Researcher: The target is the HMA domain-containing protein from Pseudomonadota.
Target sequence: MQTNKANVVVDLKQAISRRHGSELESELGGIRGVSRARVSQRARRLVLVDYDPETVNSQKILGTVVRHGFDARLIGM
Starting antibody, heavy chain (HC) and light chain (LC), each numbered sequentially: VH: EVQLVESGGGLVQPGGSLRLSCAASGFISSLSIIHWVRQAPGKGLEWVASIAYPGGKTYYADSVKGRFTISADTSKNTAYLQMNSLRAEDTAVYYCAREYFARRSGGAIHYWGQGTLVTVSS VL: DIQMTQSPSSLSASVGDRVTITCRASQSENNDLAWYQQKPGKAPKLLIYSDSNLQSGVPSRFSGSRSGTDFTLTISSLQPEDFATYYCQQLLYLNPSGYTFGQGTKVEIK

In silico complex, binder last:
């Protein structure tokens, strides 16, 4: 049972390929406290992440993306 | 299946240079992080450097910053560690190691080579 | 600088014993822990990733858990093939120098 819900958008400075996008969704979705990670279908420049802020914070989400070499920033929802 | 084979180890004098290679066989994910991890004789594991593919972002342990350079040639499925200004404390078995990104890794290394020995001695 | 304290540095145990190895991280958030087994002359082998996930092919007698900064590897019933050195490893997502290994724990036959 989830007691809190938050969402954040990771803005990629370059569009991500479908393959890299699927791999990133899998990596992010495996983070304890993340319930959903989805790359936008059309532009493939936005990663939408739903998470439990008592378990994980947005900096771990951003850090996961950046450590794989993507230029990225958070934008709030 | 991924196999990693290190090469380029050997005996070198202090202040010398050596270049290690890590050849990967099989498929390398487009999102991957390759590490060098070393182990001095009778000692524990020490992370040395990482390179993230495809962006090419590099990371170094403080003990090697400015002396070691990690790089990769993706057309050859090969990573390199250029080691300059070598010191006796760099003596170790150097492992090439790879995270498997398509699986939630959390920085965990799923694939290890068997290592190559670097000895820095006069 | 980032510190991981692994304890004990060595232990002696008999086949069938429950063995517990602990790592203490510098922080309780924005990190992940892995555990490795290494036998003499061999490369390390991944056992546990992301604190508690069992790697494929690793026997279910191995388990990992986290309580704050304390990370624990447990072997519920030690087998002859489990005599080895064990390492924890931490990734800090917010610190470039935060990819570190513990000092190791040697598990020896009693």

Modeller: Every structure and outcome we discuss is a computed prediction; none has been tested at the bench.

Researcher: Round one is HC I33S, in CDR-H1. Is it expected to be affinity-enhancing or affinity-reducing?

Modeller: In the reference, HC Ile33 packs against target Arg67 and His68. The swap is expected to be reducing, so the starting design remains the reference. Ser33 only grazes Arg67, and neighbouring HC Leu31 loses its backbone hydrogen bond to target Glu23 along with its packing on Leu24 and Phe70. The likely reason is size: serine is too small and polar to replace isoleucine's greasy surface.

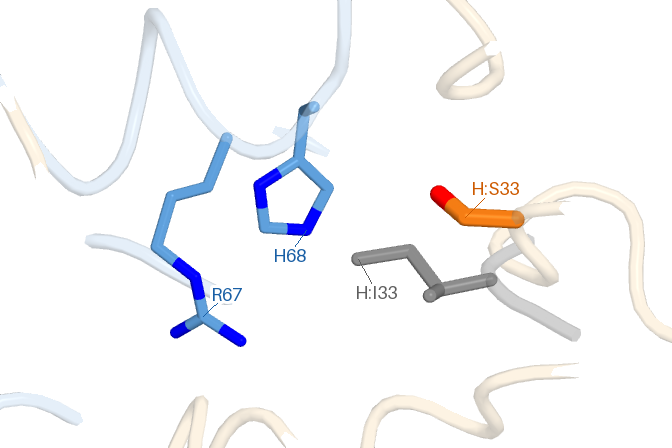
HC I33S, with the old side chain in gray, the new one in orange and target Arg67 and His68 in blue. In every panel, a dashed line is a polar contact in that particular model; a bond that most other predictions lack is treated as absent in the text.

Researcher: Next, LC N30D in CDR-L1. How does it change affinity for the target?

Modeller: LC Asn30 hydrogen-bonds to target Asn57. The swap probably lowers affinity, and by a large margin, so it is dropped. Yet Asp30 is modelled making the same hydrogen bond. HC Arg104 does lose its contacts with target Gly30, but that hardly accounts for so big a fall. The new negative charge is the obvious difference; the contacts don't show why it should cost so much.

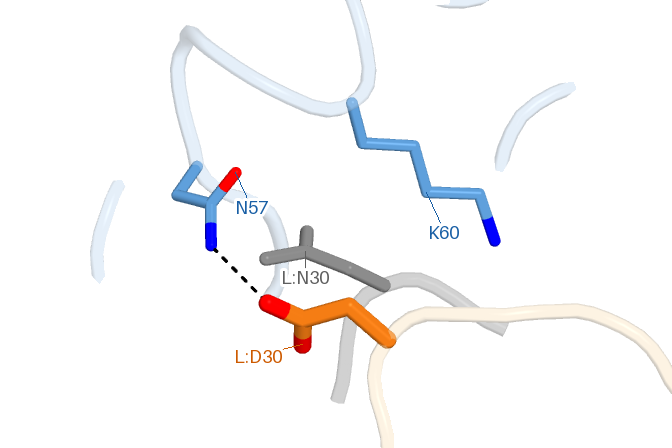
LC N30D beside target Asn57 and Lys60.

Researcher: Now two swaps together: HC L31F in CDR-H1 and LC D51F in CDR-L2. Weaker or stronger: the binder with both?

Modeller: HC Leu31 packs on target His20, Glu23, Leu24 and Phe70, and its backbone hydrogen-bonds to Glu23. LC Asp51 has no steady contact. The pair is predicted to be weaker, so neither swap is kept. Phe31 reaches Glu27 and His68 but gives up His20, Phe70 and the backbone hydrogen bond; LC Phe51 finds nothing to hold. The salt bridge from LC Asp32 to target Lys60 also disappears. With two swaps made at once, the loss can't be assigned to either.

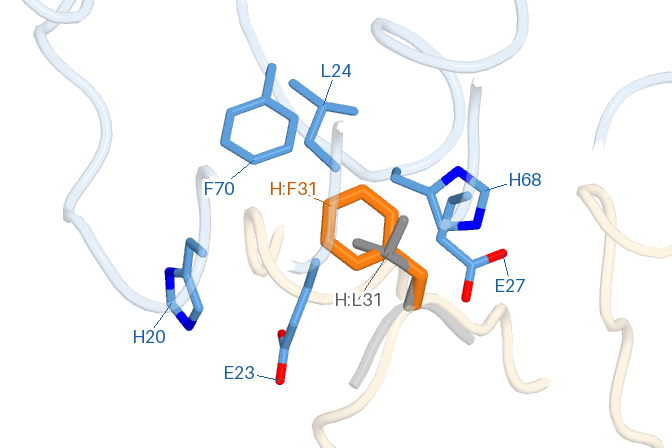
HC L31F, the old binder laid onto the new pose, with target His20, Glu23, Leu24, Glu27, His68 and Phe70.

Researcher: Another pair: HC S105K in CDR-H3 and LC L94F in CDR-L3. Is the interaction with the target likely to be reinforced?

Modeller: HC Ser105 merely brushes target Glu27, while LC Leu94 packs on Gln59. No, binding is likely undermined, and the reference stands. LC Phe94 covers Gln59 and Leu62, but HC Lys105 settles on nothing. So the wider aromatic contact doesn't rescue the pair, and which swap does the harm is unresolved.

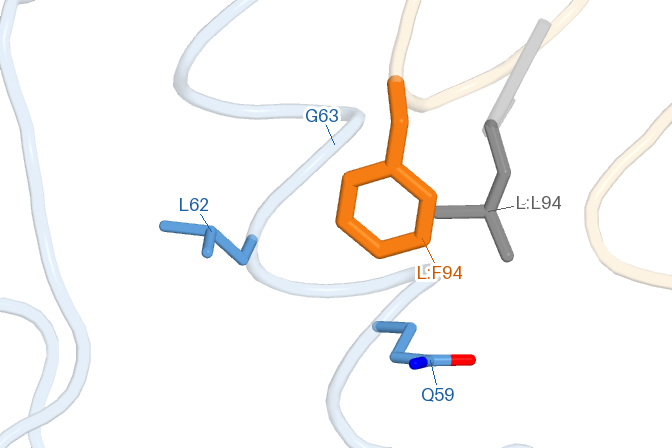
LC L94F with target Gln59, Leu62 and Gly63.

Researcher: HC K57L, in CDR-H2. In terms of binding, is this variant an improvement or a regression over the running best?

Modeller: HC Lys57 packs on target Gly69. The variant is a predicted regression, and lysine stays. Leu57 packs on the same glycine, so contact there is not what is missing. Leucine does lack lysine's positive charge, and target Asp71 is close by, so lost electrostatic attraction is a plausible cause.

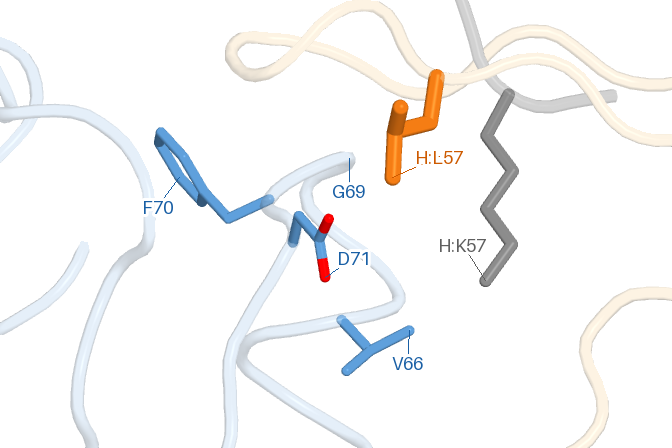
HC K57L near target Val66, Gly69, Phe70 and Asp71.

Researcher: LC L94A, back in CDR-L3. Would ordering it give me a better binder than I have now?

Modeller: LC Leu94 packs on target Gln59. No, the prediction is an equivalent binder, so the reference doesn't change. Ala94 has no steady contact, but LC Asn30 picks up a hydrogen bond to Gln59, which may offset the loss. Leucine's bulk seems to add little here.

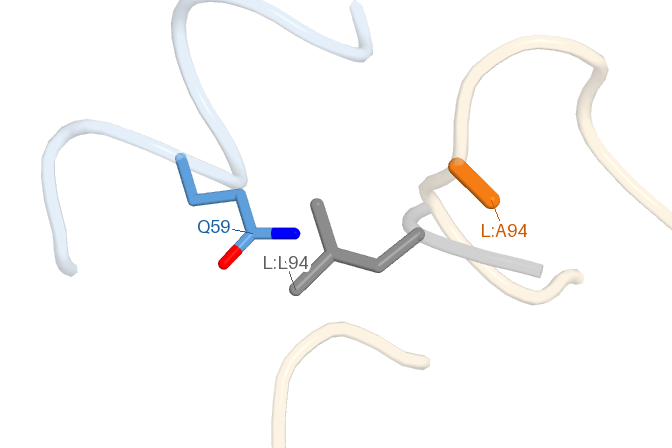
LC L94A and target Gln59.

Researcher: LC L91K, also in CDR-L3. Is it expected to be affinity-enhancing or affinity-reducing?

Modeller: LC Leu91 packs on target Arg67. The swap is expected to be reducing, and leucine is retained. Lys91 still packs on Arg67, but that sets two positive charges side by side, and their repulsion probably weakens the contact.

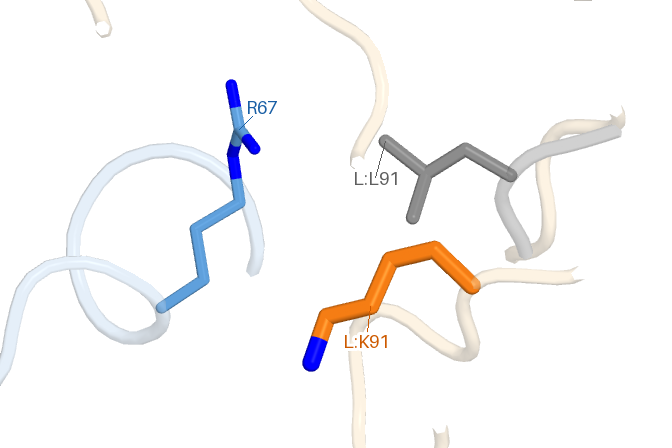
LC L91K against target Arg67.

Researcher: HC G55L, in CDR-H2. How does it change affinity for the target?

Modeller: HC Gly55 has only slight contact with target His68 and Gly69. The swap probably leaves affinity unchanged, so it isn't carried forward. Leu55 packs on Gln14, Gly69 and Phe70, but HC Leu31 lets go of Phe70 and HC Arg104 loses its hydrogen bond to the backbone of Gly30. The new greasy contact appears to be paid for elsewhere.

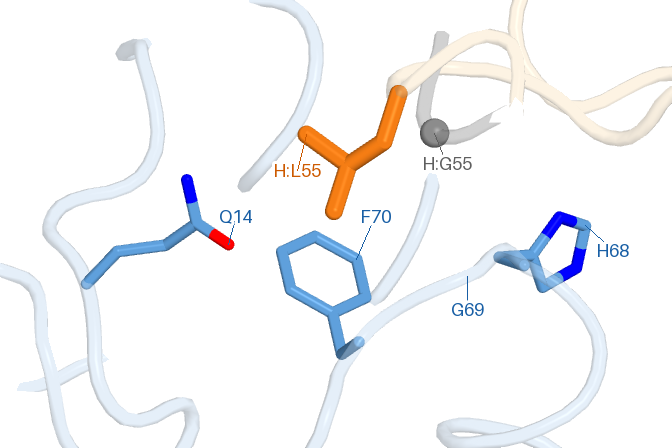
HC G55L with target Gln14, His68, Gly69 and Phe70.

Researcher: A pair again: HC G107V in CDR-H3 with LC L91G in CDR-L3. Weaker or stronger?

Modeller: HC Gly107 just skims target Arg67, and LC Leu91 packs on it. The double variant is predicted to be weaker, and the reference holds. Neither new residue keeps a steady contact. Glycine has no side chain to cover Arg67, which may explain part of the drop, though HC Val107 could share the blame.

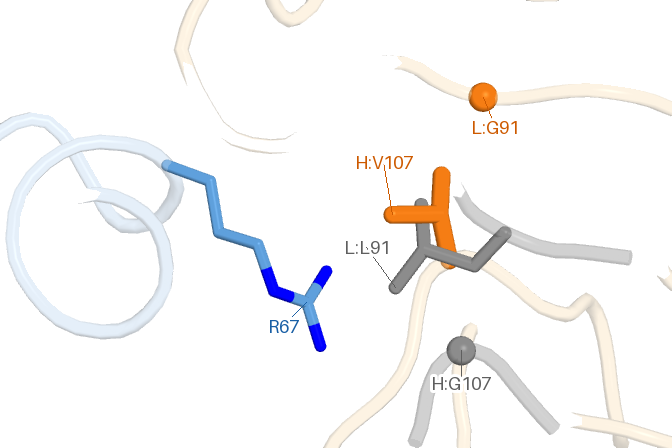
HC G107V and LC L91G around target Arg67.

Researcher: HC Y53N in CDR-H2 together with HC R104A in CDR-H3. Is the interaction with the target likely to be reinforced?

Modeller: HC Tyr53 lightly touches target His68. HC Arg104 hydrogen-bonds to the backbone of Gly30 and packs on Gly30 and Ile31. Yes, likely reinforced: both swaps carry forward into a new reference. Asn53 touches His68 as lightly as before, while Ala104 packs on Glu27, Gly30 and Ile31. HC Ser30 also gains a backbone hydrogen bond to Glu23. Small, uncharged alanine may let the loop sit more snugly, but the two swaps were never separated.

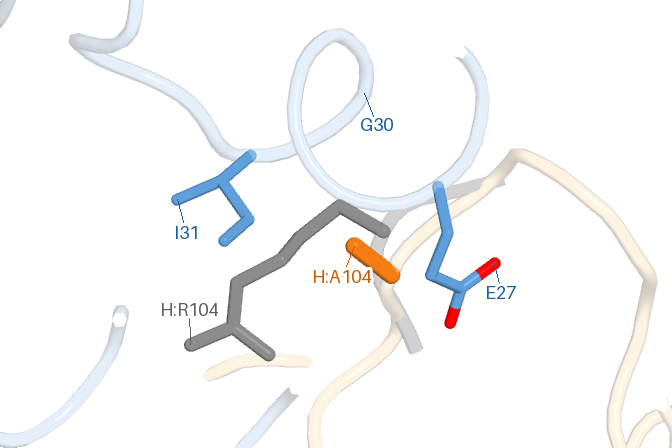
HC R104A, the old binder laid onto the new pose, with target Glu27, Gly30 and Ile31.

Researcher: On that new reference, HC F101A in CDR-H3. An improvement or a regression?

Modeller: HC Phe101 now has only a faint contact with target Glu27. The variant is a predicted improvement and becomes the reference. Ala101 makes equally faint contact with Glu27 and His68, so the contacts themselves don't explain the gain. One possibility is that a large aromatic ring was poorly used here and costs nothing to remove.

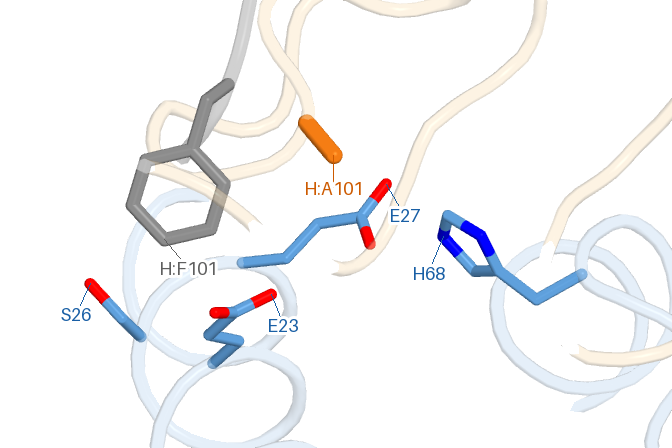
HC F101A near target Glu23, Ser26, Glu27 and His68.

Researcher: Same position, HC A101L. Would ordering it give me a better binder than I have now?

Modeller: HC Ala101 lightly touches target Glu27 and His68. No, a worse binder is predicted, and alanine stays. Leu101 packs firmly on both residues, and HC Lys57 even gains a salt bridge with Asp71. More contact without more predicted affinity suggests that bulk at 101 carries a cost the contact list doesn't show.

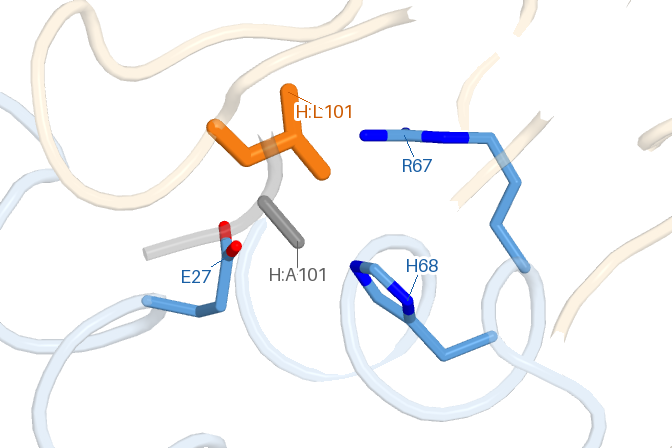
HC A101L with target Glu27, Arg67 and His68.

Researcher: HC L31F again, this time alone on the current reference. Is it expected to be affinity-enhancing or affinity-reducing?

Modeller: HC Leu31 packs on target His20, Glu23, Leu24, His68 and Phe70, with its backbone hydrogen-bonded to Glu23. The swap is expected to be reducing, so leucine remains. Phe31 adds Glu27 but drops His20 and that hydrogen bond, and HC Ser30 loses its own backbone hydrogen bond to Glu23. The larger ring probably disturbs how this loop sits.

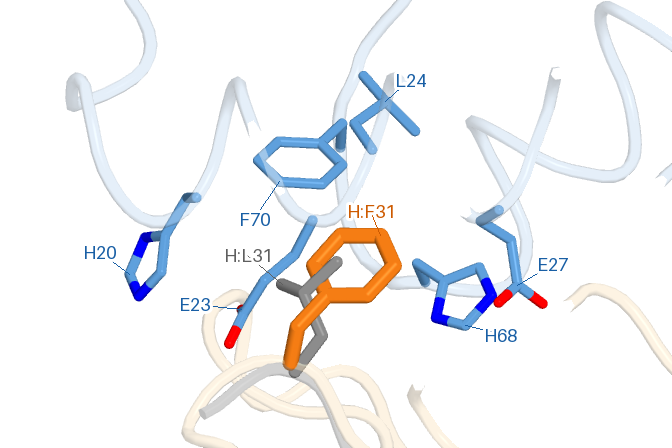
HC L31F with target His20, Glu23, Leu24, Glu27, His68 and Phe70.

Researcher: HC K57R, in CDR-H2. How does it change affinity for the target?

Modeller: HC Lys57 packs on target Gly69. The swap probably leaves affinity unchanged, so lysine is kept. Arg57 holds Gly69 and adds a salt bridge with Asp71. Both side chains are long and positively charged, which likely explains why they perform alike where leucine did not.

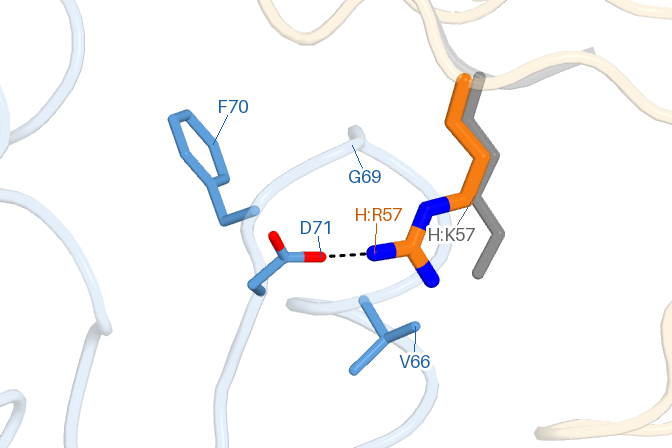
HC K57R with target Val66, Gly69, Phe70 and Asp71.

Researcher: Two in CDR-L3: LC L91Y and LC Y93R. Weaker or stronger: the binder with both?

Modeller: LC Leu91 packs on target Arg67; LC Tyr93 packs on Lys60, Gly63, Thr64 and Arg67. The double variant is predicted to be much weaker, and the reference is untouched. The model can't place either new residue reliably, so there are no contacts to interpret. Arg93 would bring positive charge towards Lys60 and Arg67, a likely source of repulsion, but the share due to Tyr91 is unknown.

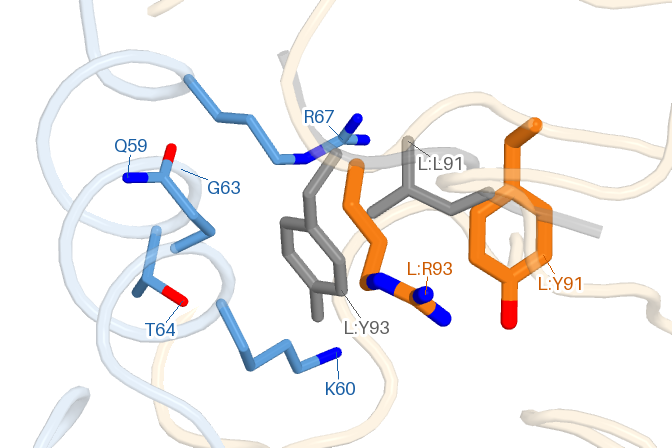
LC Y93R and LC L91Y with target Gln59, Lys60, Gly63, Thr64 and Arg67.

Researcher: HC E99W, in CDR-H3. Is the interaction with the target likely to be reinforced?

Modeller: HC Glu99 forms a salt bridge with target Arg67. No, likely undermined, and glutamate stays. Trp99 packs broadly on Glu27, Arg67 and His68, but it can't supply the negative charge that pairs with Arg67, and that is probably what is missed.

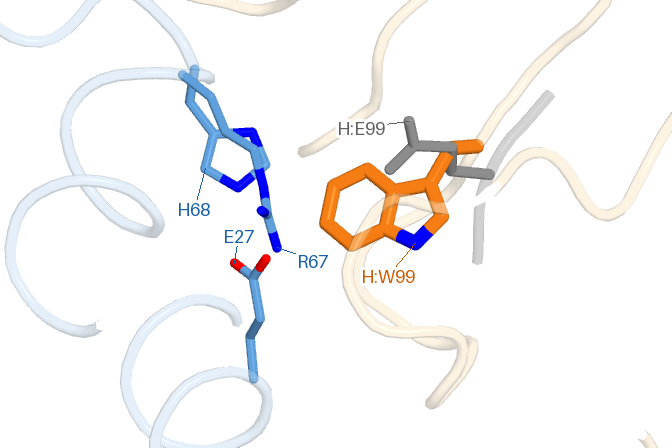
HC E99W with target Glu27, Arg67 and His68.

Researcher: Which design finishes on top, and what does this target want from a binder?

Modeller: The best is the starting antibody with HC Y53N, R104A and F101A, predicted to bind better than the start.
Final design: VH: EVQLVESGGGLVQPGGSLRLSCAASGFISSLSIIHWVRQAPGKGLEWVASIANPGGKTYYADSVKGRFTISADTSKNTAYLQMNSLRAEDTAVYYCAREYAARASGGAIHYWGQGTLVTVSS VL: DIQMTQSPSSLSASVGDRVTITCRASQSENNDLAWYQQKPGKAPKLLIYSDSNLQSGVPSRFSGSRSGTDFTLTISSLQPEDFATYYCQQLLYLNPSGYTFGQGTKVEIK

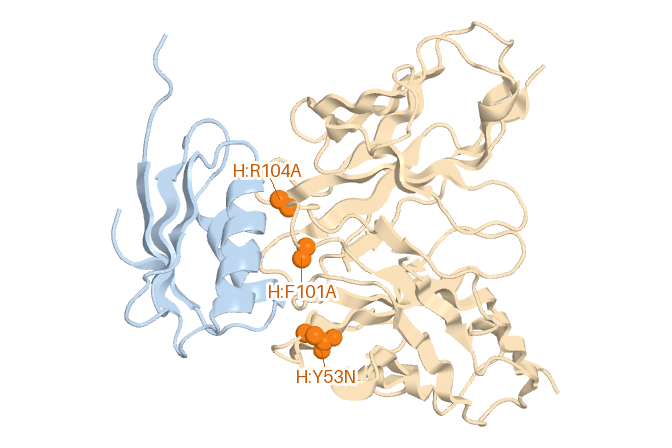
The whole final complex, target pale blue and binder pale orange, with the side chains that differ from the start as orange spheres.

Modeller: The predictions favor matching each part of the surface with its own chemistry. Target Arg67 is the hub: keep HC Glu99 for its charge, and HC Ile33 and LC Leu91 for greasy cover. Lysine at LC 91 is disfavored; glycine and tyrosine there were tried only in losing pairs. HC 31 favors leucine over phenylalanine, against the patch around Glu23, Leu24 and Phe70. HC 57 favors a long positive side chain near Asp71.

In CDR-H3, alanine at HC 101 beats both phenylalanine and leucine, and alanine at 104 is promising, though tested only alongside Y53N. On the light chain, keep Asn30 neutral, and be wary of positive charge at 93, near Lys60 and Arg67. LC 94 tolerates trimming to alanine, and HC 55 accepts leucine without benefit. Above all, avoid adding bulk just to gain contacts: several swaps here touched more of the target and were still predicted to bind worse.